Side-chain changes in a minibinder against a Rieske domain protein

The target is a Rieske 2Fe-2S domain-containing protein from Crocinitomicaceae.

Target sequence: MKTKWVRFFSSEEELLETLGKRNSLCLELNGKNLILLRNEDQFHLIKDKCPHQGLSMKEAKCEGNYVVCPFHQYRFSLETGRGHGLYLDHYPIEFREDGVFAGFEYFSIF

Starting minibinder: NPEYEYYEVIAEVYDKNGNLVQRYVYPVDHPDPEVENVPFRIYFDDGSVYEIHFFRRRRKKKLSQ

Predicted complex (target, then binder):
């Protein structure tokens, strides 16, 4: 299992400017429909579809270290993706000197 | 005069009609060659959609010392 790092902003400044005063933003990144979330001073990248019934997480709110699905109030850990026996896909973000990157795992034989 | 090389990362933002609406240029000291620079899209609530493309280019500059 390897991680592919995909640039989606050229800097933290660009990310903040694009997000503006919003706490979430819908993206299509690396072939996936994702939500960029801001929770206080931290950022998270989660799958758009809630694992419960596949409804959109674009209006989900953060409560502590959890994101809460707006339809049935299922709570998923922003650290692990786990909640209610289910798993919400989430992706790491790295703030590097040369950009902002999202990590995507893939299978590699070599 | 001696010269040095540096890299720039360029982000170009296109609207849904393919028009370039914004361009960012950032110098980069130590680019990671294994990073993927693939286009992605941002969707806003007003229905607007933007596609962002990234390029990396090498530049030369004289040492002005």
């Amino acid at each position: 299992m390897k991680t592919k790092w995909v640039r989606f902003f050229s800097s933290e400044e660009e990310l903040l400017e694009t997000l503006g005063k919003r706490n979430s933003l819908c993206l299509e990144l690396n072939g996936k429909n994702l939500i960029l979330l801001r929770n206080e001073d931290q950022f998270h990248l989660i799958k758009d579809k809630c694992p419960h019934q596949g409804l959109s997480m674009k209006e989900a709110k953060c409560e502590g270290n959890y994101v809460v699905c707006p339809f049935h109030q299922y709570r998923f850990s922003l650290e692990t993706g786990r909640g209610h026996g289910l798993y919400l896909d989430h992706y790491p973000i790295e703030f590097r000197e040369d950009g902002v990157f999202a990590g995507f795992e893939y299978f590699s034989i070599f | 005069n001696p010269e040095y090389e540096y890299y720039e990362v360029i982000a170009e933002v296109y609207d849904k009609n393919g028009n370039l609406v914004q361009r960012y240029v950032y110098p980069v000291d130590h680019p990671d060659p294994e990073v993927e620079n693939v286009p992605f899209r941002i969707y806003f609530d007003d229905g607007s959609v933007y596609e962002i493309h990234f390029f990396r280019r090498r530049r030369k500059k004289k040492l002005s010392q």

All structures and binding outcomes here were predicted, not measured.

The first design changed binder Phe54 to Trp. This phenylalanine, on the fourth strand, lay against target Arg7, Phe8 and Phe9. With Trp there, the target was predicted to be held more weakly, and the starting design remained the parent. The variant could not be placed reliably. Perhaps the larger ring was hard to accommodate among the neighbours it had in this parent.

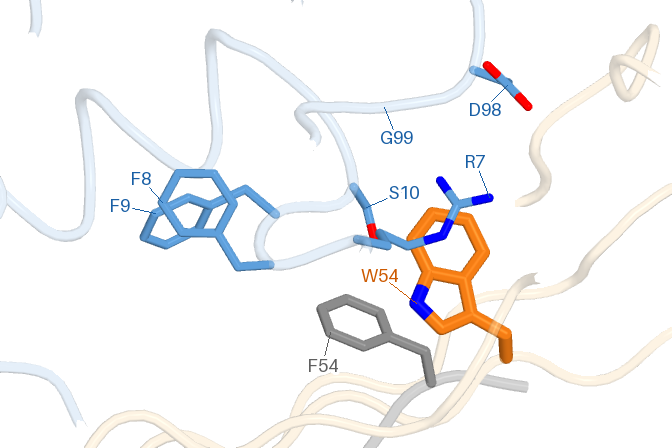
Phe54 to Trp, overlaid on the parent's pose near target Arg7, Phe8 and Phe9, with the old side chain gray, the new one orange and target residues blue. In every panel, a dashed line is a polar contact in that particular model; the description keeps to bonds found in a majority of the models.

Next came binder Ile42 to Ser, on the third strand, where the isoleucine nestled against target Phe9, Leu25 and Leu27. Against the parent, predicted binding was far weaker, and the change was dropped. No dependable binding mode emerged. A small polar serine would probably leave this greasy patch unfilled.

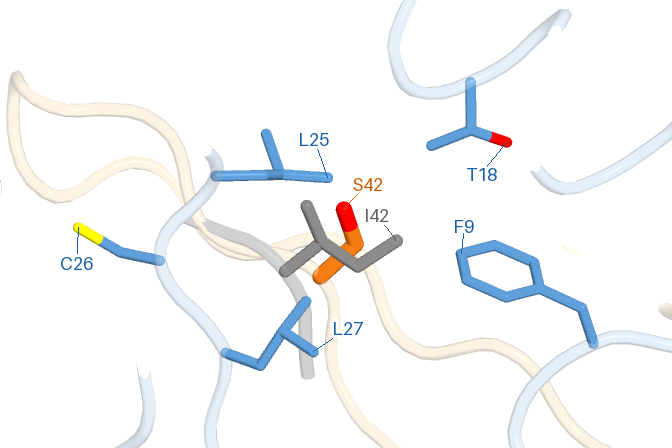
Ile42 to Ser, overlaid on the parent's pose near target Phe9, Leu25 and Leu27.

The third design combined binder Val35 to Leu with Tyr43 to Leu. Val35, in a loop, touched target Phe101. Tyr43, on the third strand, paired its backbone with target Cys26, lay along Cys26, Leu27 and Glu28, and hydrogen-bonded to Glu28. The binder likely ranked far below the parent, and neither change was kept. Its placement was uncertain, and either leucine could have been responsible.

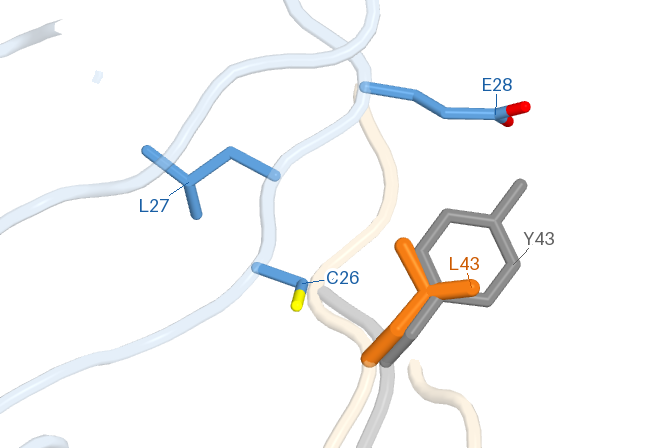
Tyr43 to Leu, with target Cys26, Leu27 and Glu28.

Binder Ala11 to Asp altered a first-strand residue that only grazed target Ser10 and Glu14. The predicted hold on the target was far weaker, so the alanine stayed. There was no trustworthy pose to inspect, but a carboxylate here might be repelled by Glu14, and aspartate is also a poor strand former.

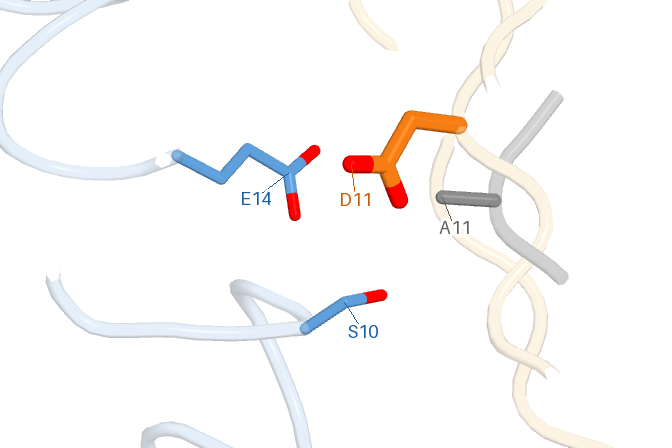
Ala11 to Asp, overlaid on the parent's pose near target Ser10 and Glu14.

Binder Tyr24 to Gly was then paired with Phe54 to Arg. Tyr24, on the second strand, rested on the target's helical Glu14, while Phe54 covered target Arg7 through Phe9. Relative to the parent, computed binding was far weaker, and the pair was discarded. The complex was not modelled convincingly. Glycine may have loosened the strand, or arginine may have been repelled by Arg7; the effects could not be separated.

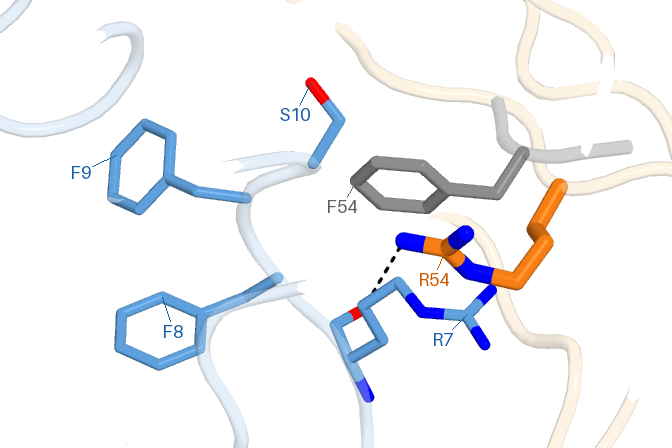
Phe54 to Arg, with target Arg7, Phe8, Phe9 and Ser10.

The sixth design changed binder Tyr43 to Met, replacing the ring that lay along target Cys26 to Glu28 and hydrogen-bonded to Glu28. The binder likely ranked alongside the parent, which was retained. Methionine kept the backbone pairing with Cys26 and the packing along that strand, losing only the hydrogen bond. The tyrosine hydroxyl therefore seemed dispensable.

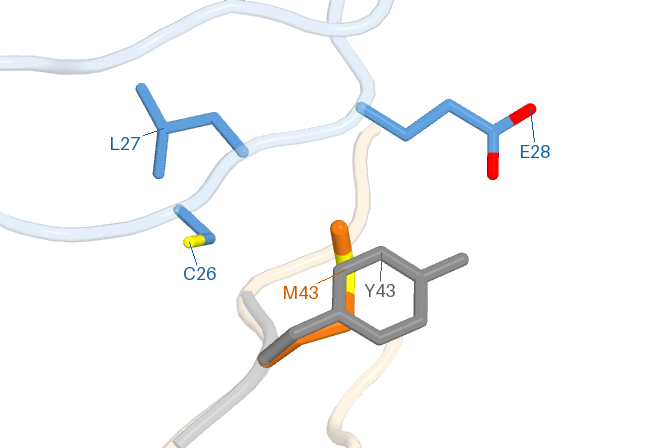
Tyr43 to Met, with target Cys26, Leu27 and Glu28.

Binder Val28 to Arg came together with Phe54 to Tyr. Val28 was a loop residue touching target Asp98, and Phe54 was the ring over target Arg7, Phe8 and Phe9. With these changes the target was expected to be held far more weakly, and both were rejected. Although arginine near an aspartate looks attractive, no reliable pose supported a salt bridge, and neither change could be singled out.

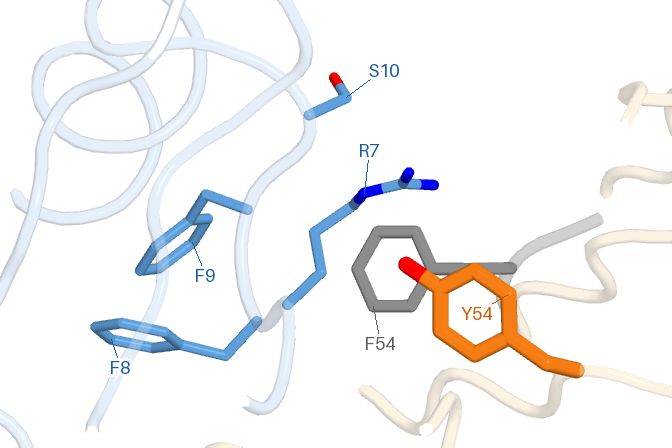
Phe54 to Tyr, with target Arg7, Phe8, Phe9 and Ser10.

Binder Glu36 to Gln neutralised a loop residue that lay against target Lys4, formed a salt bridge with it, and made backbone hydrogen bonds to target Trp5 and Arg7. Predicted binding was about equivalent to the parent's, and Glu36 stayed. Glutamine preserved the backbone bonds and touched both Lys4 and target Val6. With a side chain of nearly the same shape, the charge apparently mattered little.

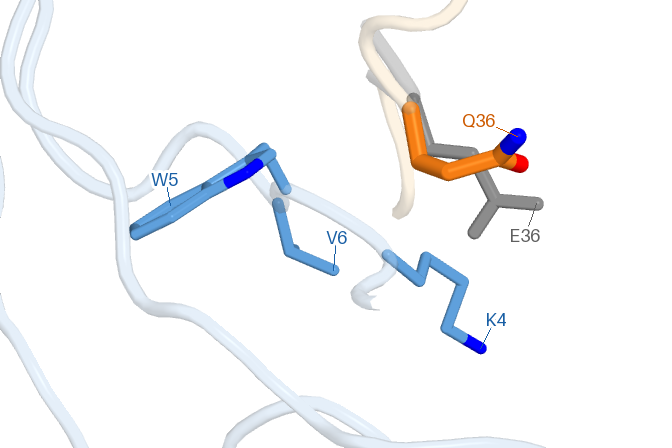
Glu36 to Gln, with target Lys4, Trp5 and Val6.

The ninth design changed binder Phe40 to Asp, on the third strand, where the ring contacted target Phe8 and Leu29. This binder likely ranked far below the parent and was set aside. It found no settled position on the target, plausibly because burying a charge against those nonpolar side chains is costly.

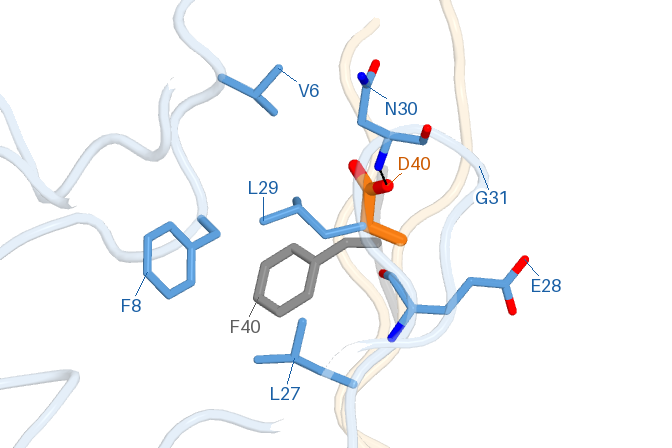
Phe40 to Asp, with target residues including Phe8, Leu27 and Leu29.

Binder Val9 to Tyr was tried with Phe54 to Gln. Val9, on the first strand, leaned on target Arg7, which Phe54 also touched along with Phe8 and Phe9. The modelled grip on the target was far weaker, and the parent stood. The docking was unreliable. Crowding by tyrosine and loss of the aromatic ring at binder position 54 were both possible causes.

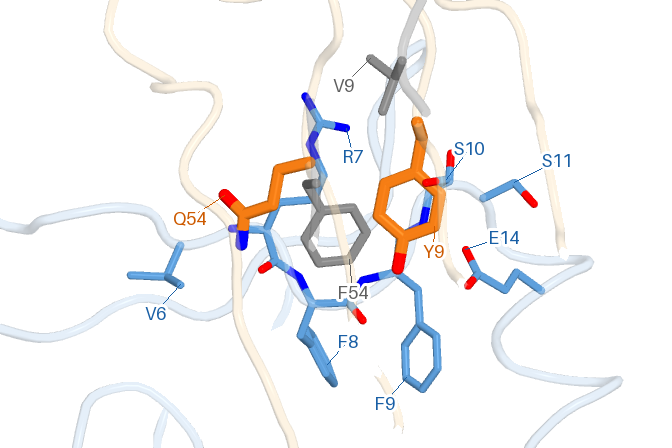
Val9 to Tyr and Phe54 to Gln, overlaid on the parent's pose near target Arg7, Phe8, Phe9 and Ser10.

Binder Phe40 to Asn put a neutral amide in place of the ring against target Phe8 and Leu29. Compared with the parent, predicted binding was far weaker, and the change was not kept. Again no credible pose resulted. Since asparagine fared like aspartate, the trouble probably went beyond charge, to polarity or poor strand propensity.

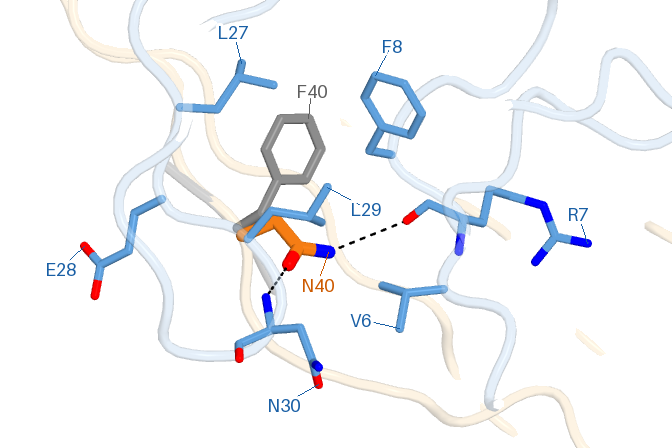
Phe40 to Asn, with target residues including Phe8, Leu27 and Leu29.

Binder Phe40 to Val offered the same target residues, Phe8 and Leu29, a small branched side chain. The binder likely ranked above the parent, and it became the new parent. Valine kept the Phe8 contact but not Leu29, and binder Tyr43 came away from target Leu27. Meanwhile binder Tyr24 gained a hydrogen bond to target Glu17, binder Tyr26 to target Ser11, and binder Asp32 a backbone-mediated one to target Asp98. Being nonpolar, compact and well suited to a strand, valine may have let the whole binder seat better.

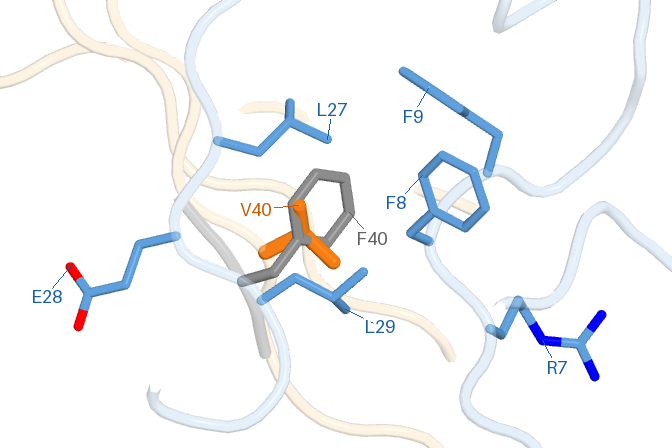
Phe40 to Val, with target residues including Phe8, Leu27 and Leu29.

On that background, binder Pro31 to Tyr changed a loop residue that scarcely reached target Asp98. The target was predicted to be held more tightly, and this design became the parent. Tyr31 hydrogen-bonded to target Arg7, while binder Val9 picked up target Ser10 and binder Glu36 picked up target Val6. The longer polar side chain may have helped, as may freeing the loop from proline's constraint.

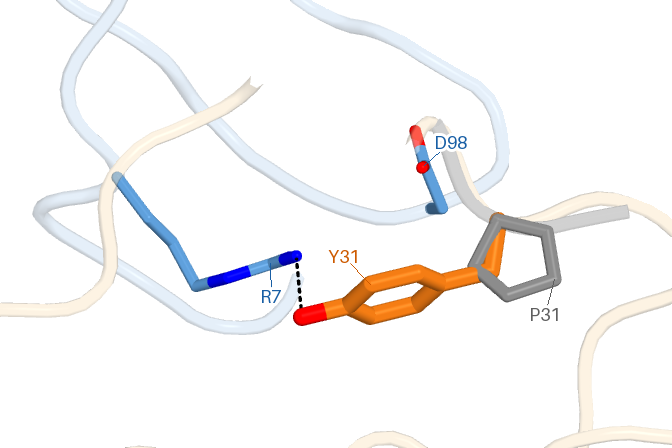
Pro31 to Tyr, with target Arg7 and Asp98.

Binder Tyr50 to Leu altered a fourth-strand residue with no persistent target contact. Against the parent, computed binding was weaker, so Tyr50 was retained. Leucine just brushed target Thr18. Binder Tyr7 gained contact with target Arg7, and binder Tyr26 hydrogen-bonded to target Ser10 and Glu14, but binder Val9 left Arg7 and Ser10, and binder Tyr24 no longer rested on Glu14. These distant shifts suggested that Tyr50 helped position the binder's sheet.

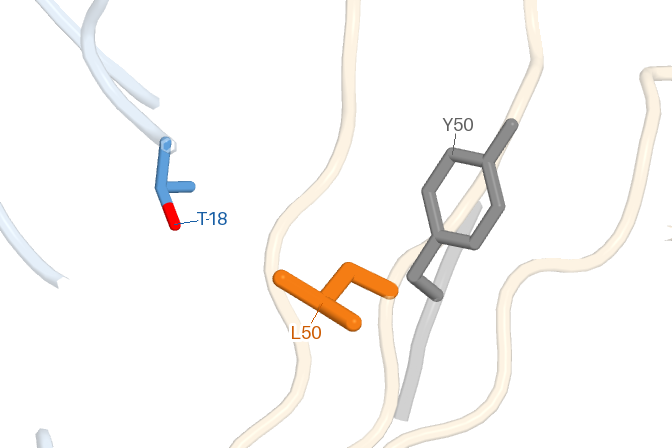
Tyr50 to Leu, with target Thr18.

The fifteenth design joined binder Tyr24 to Arg with Arg41 to Tyr. Tyr24 lay against target Glu14 and Glu17, hydrogen-bonding to the latter. Arg41, on the third strand, held target Glu28 through backbone pairing and a salt bridge. The binder likely ranked below the parent, and neither change survived. Arg24 hardly met the glutamates despite its complementary charge, and Tyr41 kept the backbone pairing but traded the salt bridge for packing. Binder Tyr26 also lost target Ser11. New contacts from binder Glu34 to target Trp5 and binder Phe44 to target Thr18 apparently did not compensate, though the cost could not be assigned to either change.

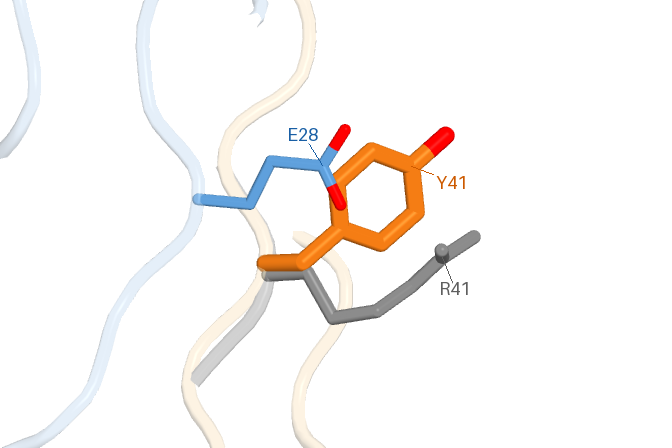
Arg41 to Tyr, with target Glu28.

Binder Val38 to Gly was combined with Phe54 to Trp. Val38, in the loop before the third strand, only skimmed target Val6, Arg7 and Asn30, while Phe54 now touched target Arg7 through Ser10. The predicted hold on the target was tighter, and both changes passed into the parent. Gly38 made a backbone hydrogen bond with Arg7, and Trp54 covered Arg7, Phe8 and Phe9 while hydrogen-bonding to Ser10. Binder Val40 reached target Leu29, and binder Ile42 and Phe44 reached target Thr18, although binder Val9 and Tyr24 gave up some contacts. Trp54 alone had been predicted to weaken the starting design, so its fit seemed to depend on context. Glycine may have allowed a closer approach, but Val40 and Tyr31 were also present by now.

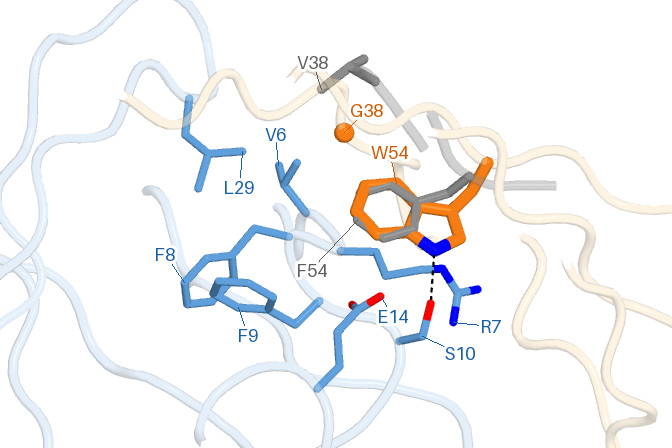
Phe54 to Trp and Val38 to Gly, with target residues including Arg7, Phe8, Phe9 and Ser10.

Binder Val28 to Pro replaced the loop residue that touched target Asp98. Relative to the parent, predicted binding was weaker, and valine stayed. Proline made no lasting target contact, although binder Tyr26 gained a hydrogen bond to target Ser10. Its rigid ring may have drawn the loop away from Asp98.

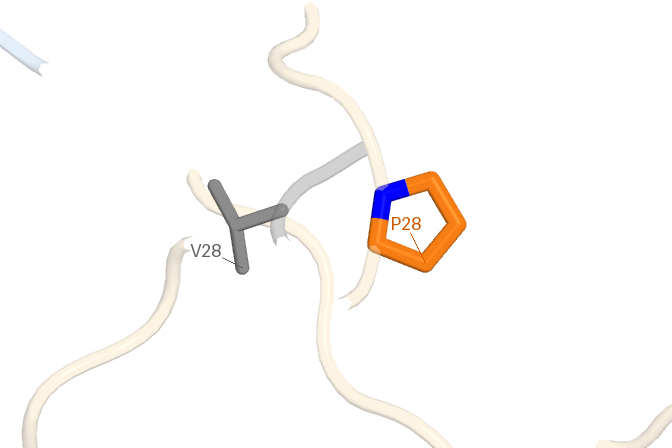
Val28 to Pro, with the parent overlaid on the new pose and no target residue near enough to draw.

Binder Glu36 to Tyr replaced the side chain that lay along target Lys4 and Val6 and formed a salt bridge to Lys4. The binder likely ranked far below the parent, and the change was rejected. Tyrosine kept that packing and the backbone bonds to target Trp5 and Arg7, but the salt bridge vanished, as did the binder Gly38 bond to Arg7 and the binder Val40 contact with target Leu29. Because glutamine had been tolerated, albeit in an earlier parent, the bulky ring displacing the loop seemed a likelier cause than the lost charge.

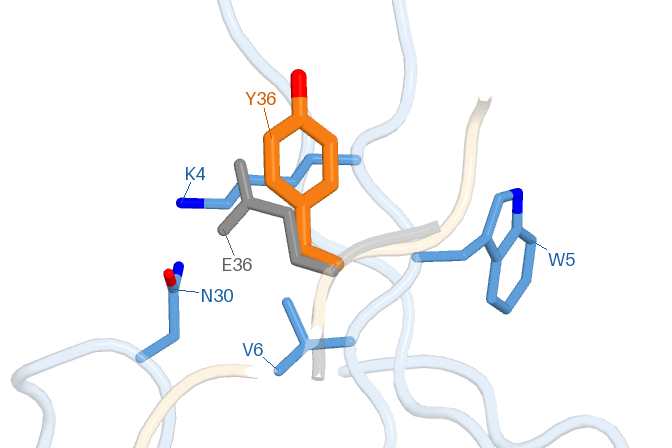
Glu36 to Tyr, with target Lys4, Trp5, Val6 and Asn30.

The best design was thus the sixteenth, carrying Pro31 to Tyr, Val38 to Gly, Phe40 to Val and Phe54 to Trp. It was predicted to bind far better than the start, with a confidently modelled interface. That model no longer showed the Tyr31 hydrogen bond to target Arg7, which binder Tyr26 and Asn37 engaged.

Final minibinder: NPEYEYYEVIAEVYDKNGNLVQRYVYPVDHYDPEVENGPVRIYFDDGSVYEIHWFRRRRKKKLSQ

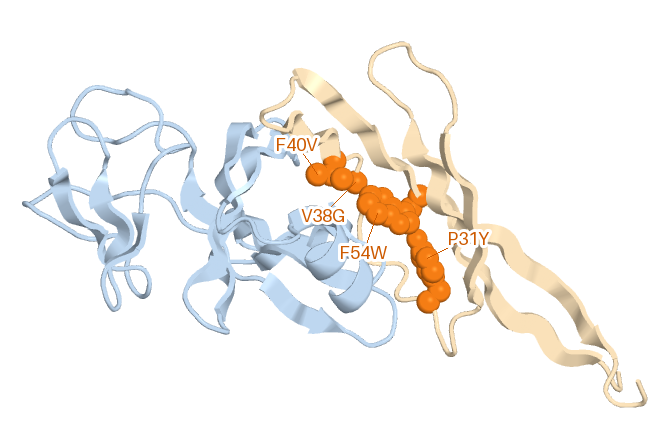
The whole final complex, with the target pale blue, the binder pale orange and side chains that differ from the start as orange spheres.

For this target, the predictions favored backbone pairing along two strands: binder Glu36 and Gly38 with target Trp5 and Arg7, and binder Arg41 and Tyr43 with target Glu28 and Cys26. Between them, the nonpolar surface of target Phe8, Phe9, Leu25, Leu27 and Leu29 was best met by a compact hydrophobe at binder position 40, isoleucine at 42 and an aromatic ring at 54, with tryptophan favored only in the later background containing Gly38. Binder Phe44 extended this cover to target Thr18 and Arg22, though it was never varied.

At the rim, the predictions favored keeping binder Tyr24 near target Ser10 and Glu14, Val28 beside target Asp98, and Tyr50 in a supporting role, and they preferred tyrosine to proline at binder position 31. They accepted methionine at 43 and glutamine at 36, so some polar side-chain bonds appeared negotiable. They disfavored small polar residues at binder positions 40 and 42, aspartate at 11 near target Glu14, proline at 28 and a bulky ring at 36.